# Reading a nanobody interface on acylphosphatase

The target is acylphosphatase from Marinobacter nauticus, a small enzyme that hydrolyzes acyl phosphates. The binder is a 116-residue nanobody aimed at a mostly helical patch on it.

Target sequence: MTINRWHLLVSGKVQGVYYRASTEQKARELGLTGWVRNLPDGRVEIVAEGEPLQLKALHEWCHEGPERAVVDEVAAQELPATQEFTDFRTTH

Starting nanobody: EVKLVESGGGLVQPGGSLRLSCAASGSISSSIIMGWYRQTPGKQRDLVADILLHGFKDYGDSVKGRFTISRDNTKNTVYLQMNSLKPEDTAVYYCYGFSRSLRGYWGQGTQVTVSS

Modelled complex:
């Protein structure tokens, strides 16, 4: 079993549209751990750990987001896995 | 039910090219990831390339710069253009899809042989 870590930055109309809550729900559905937060510059930041296919599925979902979101860009970067997380949570 | 059918395999000389196709029966938009794995006898299947619904692509290290993956959602088809083929590219190539319902699907495989 391979555990990977991805850092995602989501741009667009993505704050104030339930993006964080929807991300938390989707990540848990996929069995991923990590967190999601709003950034002061208006982006949403995600760190997720889990299996490669589930991470790719989260990445694809991020381009859609919840119904009210308008996603302009999803920037993704693979990082070394730390396995520090036990759940997926919204943070600040 | 999604059924994946590969075509385009065969025998080719080193330095040659092949184009693999994989047609999906049913809606290809339900497959959020599509791609190709390959397997030599006695080894695990290795990622060759995959492509997300929105066009993001991933390649195995040994094929970067030589292989190109693409998808045509209107034809429910994914393609693998293989250039500058080497004997080590010899393998059975399997089409793979991963659905929105979190289920993986495999094709039956097509043989690619690179030999003088």
């Amino acid at each position: 079993m391979t555990i990977n870590r991805w850092h995602l930055l989501v741009s667009g109309k993505v704050q104030g549209v339930y993006y964080r809550a929807s991300t938390e729900q989707k990540a848990r559905e996929l069995g991923l751990t990590g967190w999601v937060r709003n950034l002061p510059d208006g982006r949403v930041e995600i760190v997720a750990e889990g299996e490669p296919l589930q991470l790719k599925a989260l990445h694809e979902w991020c381009h859609e987001g919840p119904e009210r979101a308008v996603v302009d860009e999803v920037a993704a970067q693979e990082l070394p896995a730390t396995q520090e997380f036990t759940d997926f949570r919204t943070t600040h | 039910e999604v059924k994946l059918v590969e075509s385009g395999g065969g025998l080719v000389q080193p330095g040659g090219s092949l184009r693999l196709s994989c047609a999906a029966s049913g809606s290809i938009s339900s497959s959020i990831i599509m791609g190709w794995y390959r397997q030599t006898p006695g080894k695990q299947r290795d990622l060759v390339a995959d492509i997300l619904l929105h066009g993001f692509k991933d390649y195995g290290d040994s094929v970067k710069g030589r292989f190109t993956i693409s998808r045509d959602n209107t034809k429910n088809t994914v393609y693998l253009q293989m250039n500058s083929l080497k004997p080590e590219d010899t393998a059975v190539y399997y089409c793979y899809g991963f659905s929105r319902s979190l289920r993986g699907y495999w094709g039956q495989g097509t043989q690619v042989t690179v030999s003088s």

The target's site comprises Lys26, Leu30, Pro52, Leu53, Lys56, Ala57, His59, Glu60, His63 and Glu64 in helices, plus Trp6 and Ala76 in strands. Numbering runs sequentially along each chain, without an antibody scheme.

The structures are computed, and every verdict on binding reflects a predicted score for the interface, not a measurement. Each candidate makes changes to the baseline, the best design so far, and is compared with it.

## CDR1 and its neighboring loops

How does the starting nanobody respond to S30N/L102N, in CDR1 and CDR3?

Result: The candidate scores above the start and becomes the baseline. Binder position 30 has no lasting target contact as either serine or asparagine, and Asn102 rests against target Leu30 as Leu102 does. A polar amide may suit this spot near target Lys26, but neither change is tested alone.

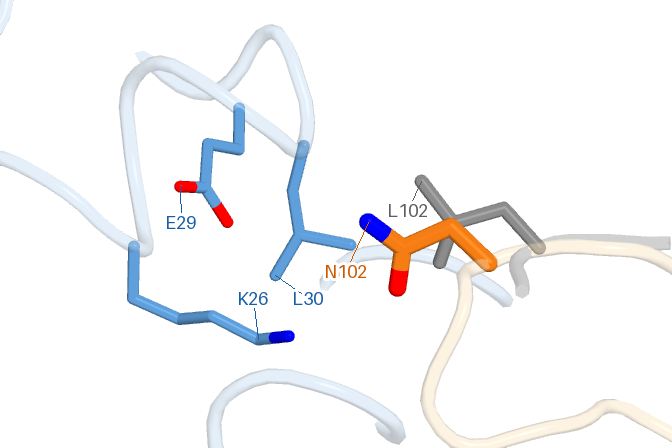
L102N is shown near target Lys26, Glu29 and Leu30, with the old side chain gray, the new one orange and target residues blue. Throughout, dashed lines are the polar contacts of just the one model drawn; the discussion ignores those that don't recur across predictions.

What does I28L do in CDR1?

Result: It scores level with the baseline and is not kept. Neither of these similar hydrophobic side chains makes steady contact with the target.

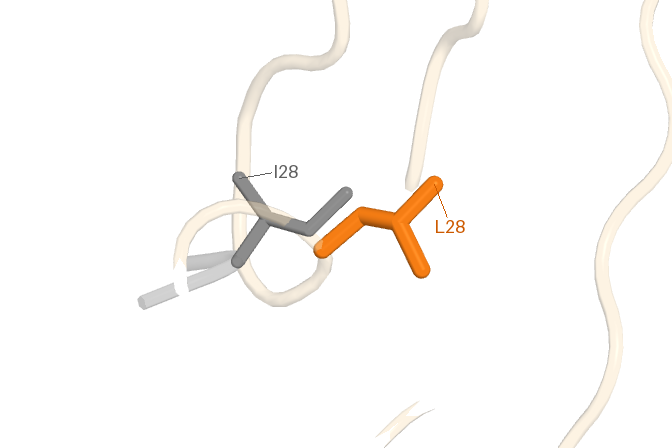
I28L is shown with no target residue near enough to draw.

How does I32F/Y96W, in CDR1 and CDR3, compare?

Result: This pair scores below the baseline. Binder Phe32 keeps isoleucine's contacts with target Ala57 and Glu60 and adds Trp61, while binder Trp96 meets target Leu53 just as tyrosine does. The larger rings may fit awkwardly, though either could be responsible.

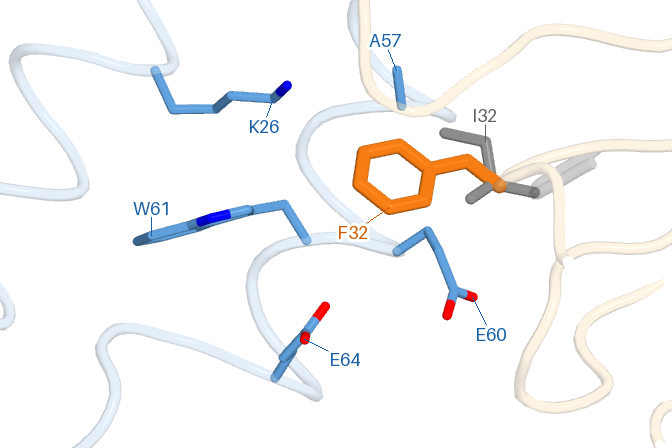
I32F is shown with target Lys26, Ala57, Glu60, Trp61 and Glu64.

What if the pairing is I32F/H54E, reaching into CDR2?

Result: The candidate scores far below the baseline, with no reliable binding pose. In the baseline, binder His54 lies against target Glu60 and His63 and hydrogen-bonds to Glu60 through both backbone and side chain. A glutamate there would bring two negative charges together, a plausible cause, although I32F may contribute.

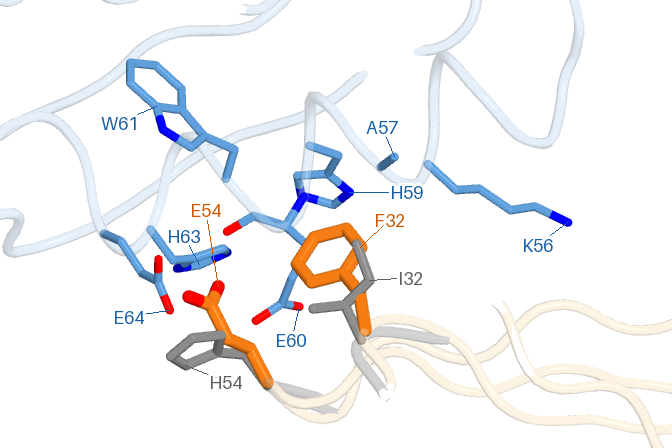
H54E and I32F are overlaid on the earlier design's pose, with target residues including Ala57, Glu60 and His63.

## Around target Glu60 and Lys56

What follows from L52S in CDR2?

Result: It scores above the baseline and is carried forward. Binder Leu52 packs against target Lys56, His59 and Glu60, whereas Ser52 hydrogen-bonds to Glu60. The backbone bond from binder Leu53 to Glu60 disappears. A small hydroxyl group probably suits this charged neighborhood better than a hydrocarbon branch.

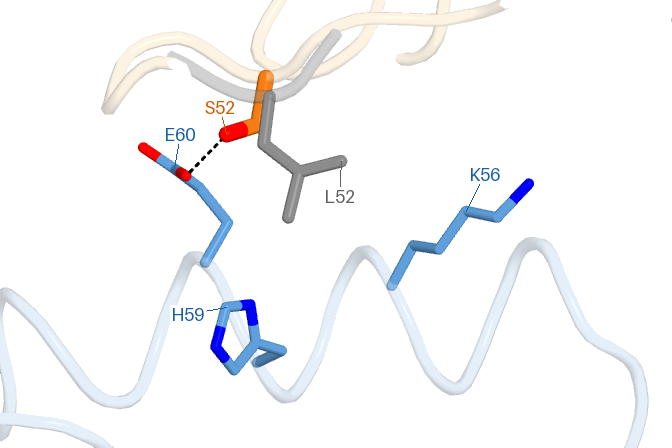
L52S is shown with target Lys56, His59 and Glu60.

How does L53G/R100N, in CDR2 and CDR3, fare?

Result: The pair scores below the baseline. Binder Gly53 gains a backbone hydrogen bond to target Glu60, which leucine only grazes. Binder Asn100 retains a backbone bond to target Lys26 but lacks arginine's salt bridge to Glu64. Binder Asn102 also trades a hydrogen bond with target Lys26 for one with the Glu29 backbone. Losing the charge pair could explain the drop, as could glycine's flexibility.

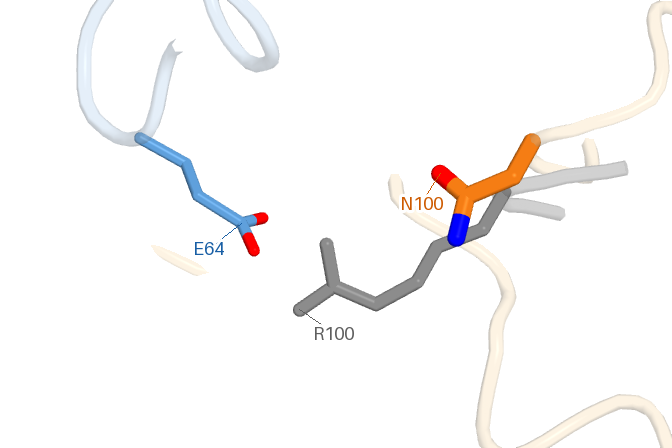
R100N is shown with target Glu64.

What is the effect of D58S in CDR2?

Result: The score is about unchanged, so Asp58 stays. Its packing and salt bridge with target Lys56 give way to a serine hydrogen bond. A neutral polar partner seems sufficient here, perhaps because binder Asp50 still offers the lysine a negative charge.

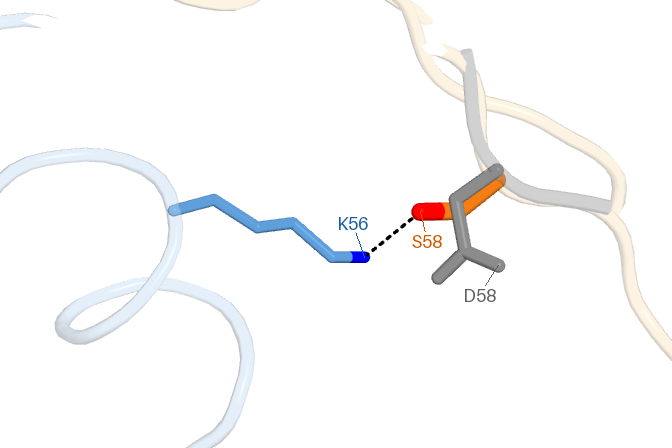
D58S is shown with target Lys56.

Where does I32K in CDR1 land?

Result: Far below the baseline is where it scores, and no dependable pose emerges. Binder Ile32 packs on target Ala57 and Glu60. Lysine might seem a natural partner for that glutamate, but the spot apparently calls for a compact nonpolar group.

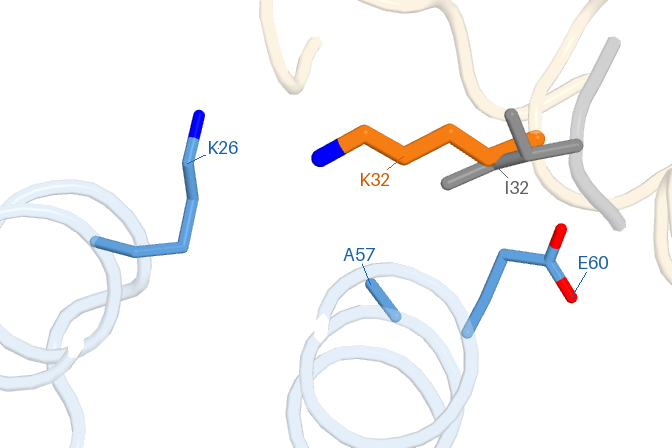
I32K is shown with target Lys26, Ala57 and Glu60.

What happens with D50Y in CDR2?

Result: The candidate scores far below the baseline and cannot be placed confidently on the target. Binder Asp50 lies against target Lys56 and forms a salt bridge with it. Tyrosine removes the charge and adds bulk, and either could disrupt the fit.

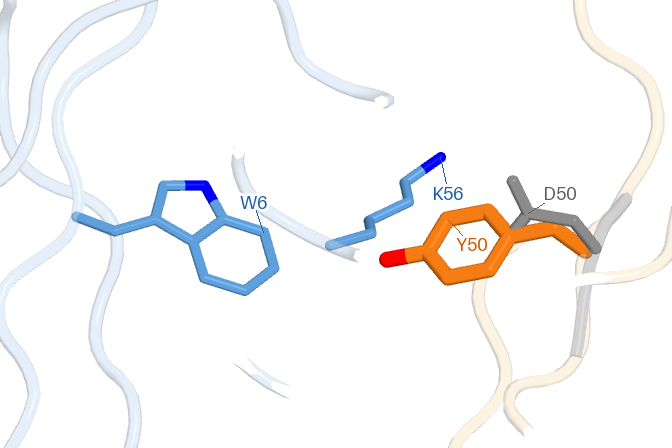
D50Y is overlaid on the earlier design's pose, with target Trp6 and Lys56.

And with D50W/L53M, both in CDR2?

Result: This too scores far below the baseline, without a trustworthy pose. Binder Leu53 only brushes target Glu60, while Trp50 removes the salt bridge to Lys56. The tyrosine result makes position 50 the likelier cause, though methionine's share is unknown.

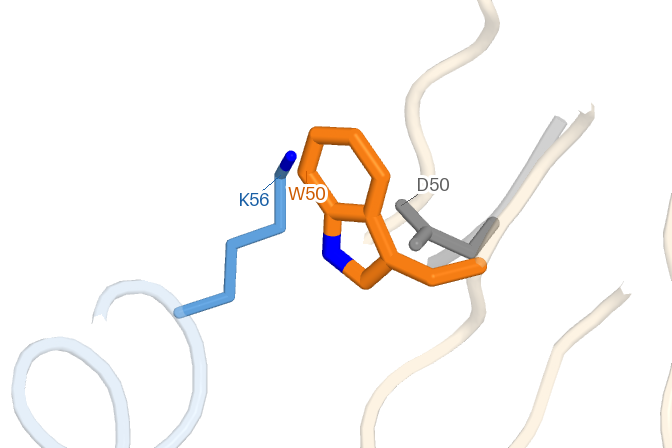
D50W is shown with target Lys56.

## CDR3 and the surface around target Leu53

How does Y96D in CDR3 compare?

Result: It scores below the baseline. Binder Tyr96 packs against target Leu53, but aspartate holds no steady contact, probably being too short and polar to cover a leucine. CDR2 adjusts too: binder Leu53 regains its backbone bond to target Glu60, and binder Phe56 adds contacts with target Lys56 and Ala76. Binder Asp50 and Asp58 stop packing on that lysine.

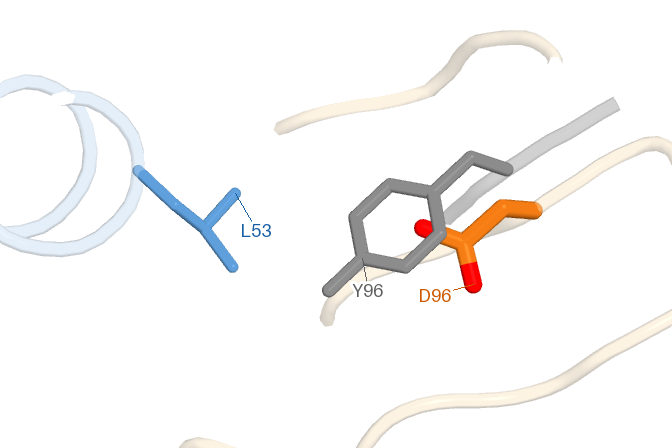
Y96D is shown with target Leu53.

What about F98M in the same loop?

Result: Scoring above the baseline, this candidate replaces it. Binder Met98 keeps phenylalanine's contacts with target Leu53 and Ala57 but not Leu30, and binder Arg100 loses its backbone bond to target Lys26. CDR2 gains and loses the same contacts as with Y96D, so that shift alone cannot explain the improvement. Flexible methionine may settle onto the hydrophobic surface more easily than a rigid ring.

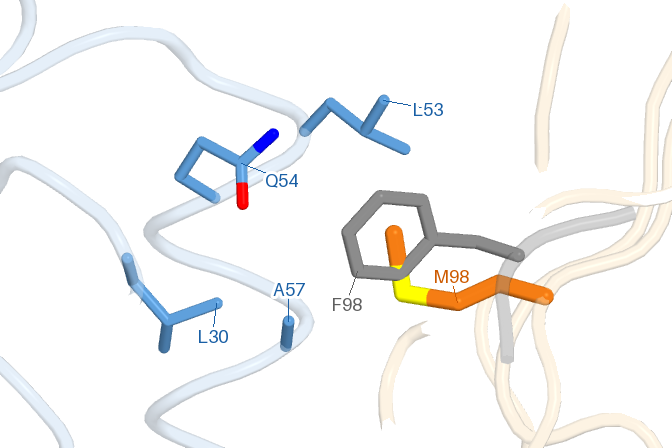
F98M is shown with target Leu30, Leu53, Gln54 and Ala57.

What comes of I33E/F56T, in CDR1 and CDR2?

Result: The pair scores far below the baseline, and its pose is uncertain. In the baseline, binder Ile33 covers target Leu53, Lys56 and Ala57, while binder Phe56 spans target Trp6, Lys56, His59 and Ala76. Charging one side chain and shrinking the other likely spoils this packing, but their effects cannot be separated.

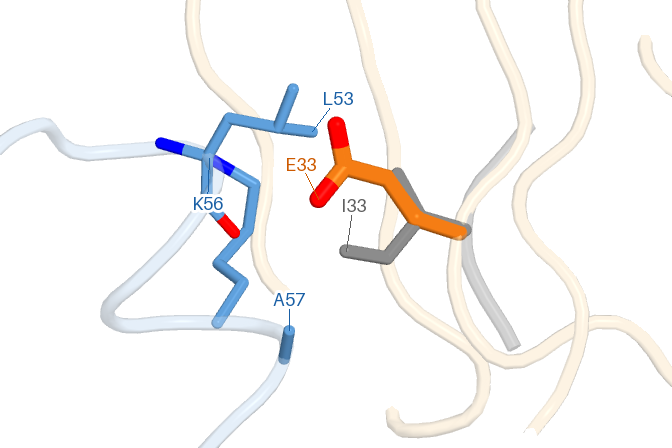
I33E is overlaid on the earlier design's pose, with target Leu53, Lys56 and Ala57.

What does G104D do in CDR3?

Result: It scores above the baseline and is adopted. Neither glycine nor aspartate touches the target consistently, so the contacts do not explain the gain.

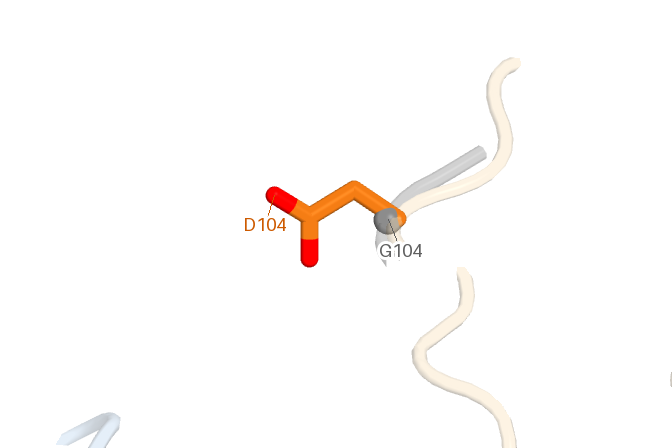
G104D is shown with no target residue close enough to include.

## Binder positions near target Lys56 and Leu30

How does I33Y/N102T, in CDR1 and CDR3, perform?

Result: The candidate scores far below the baseline. Binder Tyr33 keeps target Lys56 and reaches Glu60 but leaves Leu53 and Ala57. Binder Thr102 lacks asparagine's hydrogen bond to target Lys26 and only skims Leu30 and Ala57. In CDR2, Ser52 loses target Lys56, His54 loses target His59, and binder Leu53 loses its backbone bond to target Glu60. The larger ring may displace that loop, though neither change is isolated.

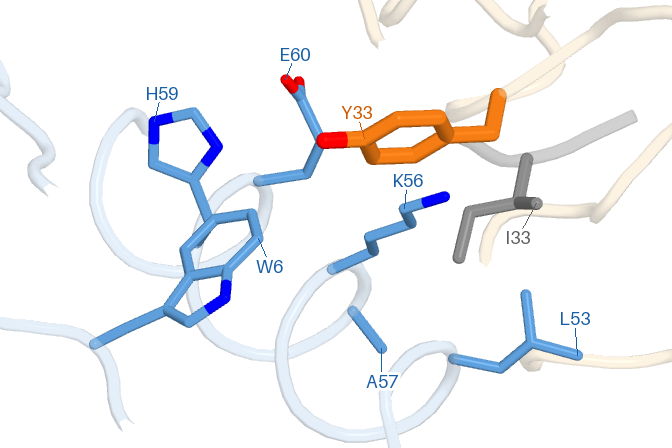
I33Y is shown with target residues including Leu53, Lys56, Ala57 and Glu60.

What about I33V alone?

Result: It roughly ties with the baseline, which keeps Ile33. Valine still packs on target Leu53 and Lys56 while giving up Ala57. A compact, branched hydrophobic side chain appears to be enough.

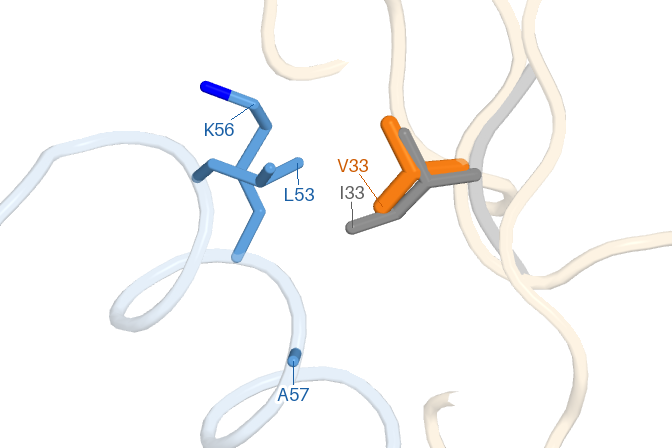
I33V is shown with target Leu53, Lys56 and Ala57.

How does D50E in CDR2 turn out?

Result: It scores below the baseline. Binder Glu50 preserves the salt bridge to target Lys56 and adds packing on that lysine and target Leu53. Together with the aromatic replacements, this suggests that length matters here and that the right charge alone is insufficient.

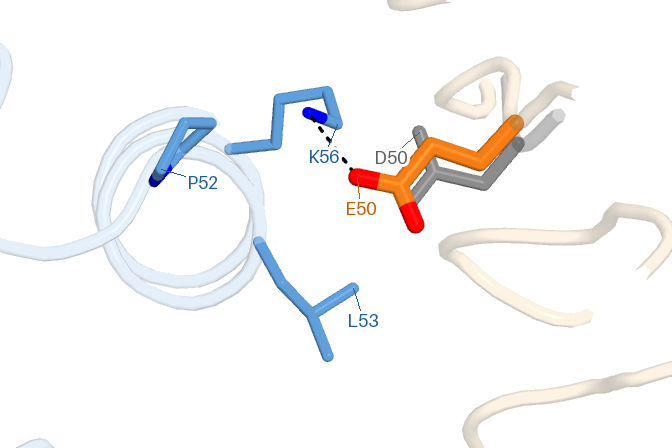
D50E is shown with target Pro52, Leu53 and Lys56.

## The whole interface

The best design carries S30N/L52S/F98M/L102N/G104D. It scores far above the start, and its interface is predicted with confidence.

Its sequence: EVKLVESGGGLVQPGGSLRLSCAASGSISNSIIMGWYRQTPGKQRDLVADISLHGFKDYGDSVKGRFTISRDNTKNTVYLQMNSLKPEDTAVYYCYGMSRSNRDYWGQGTQVTVSS

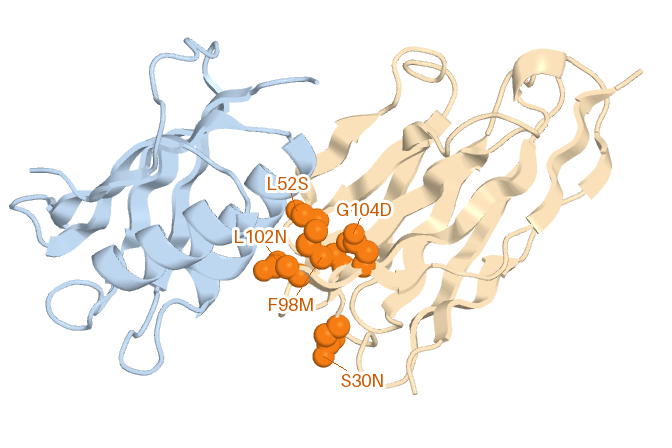
The final complex is shown with the target pale blue, the binder pale orange and side chains that differ from the start as orange spheres.

The predictions favor a nonpolar cover for target Leu53 and Ala57. On the binder, that means isoleucine at 32, isoleucine or valine at 33, tyrosine at 96 and methionine at 98. Binder Phe56 extends the packing toward target Trp6 and Ala76.

Around this patch, they favor well-sized polar partners. Target Lys56 pairs with the short acidic binder Asp50, with aspartate or serine acceptable at 58. Target Glu60 takes hydrogen bonds from binder Ser52, His54 and the Leu53 backbone. Binder Arg100 pairs with target Glu64, and binder Asn102 with target Lys26, although the evidence for positions 54, 56, 100 and 102 comes only from combined changes. Binder Asp104 is favored without a visible contact.

The predictions argue against larger side chains at binder position 50, lysine at 32 and aspartate at 96. More tentatively, they disfavor larger rings at 32, 33 and 96, and glutamate at 33 or 54. On this target, matching size and chemistry appears to matter more than adding contacts.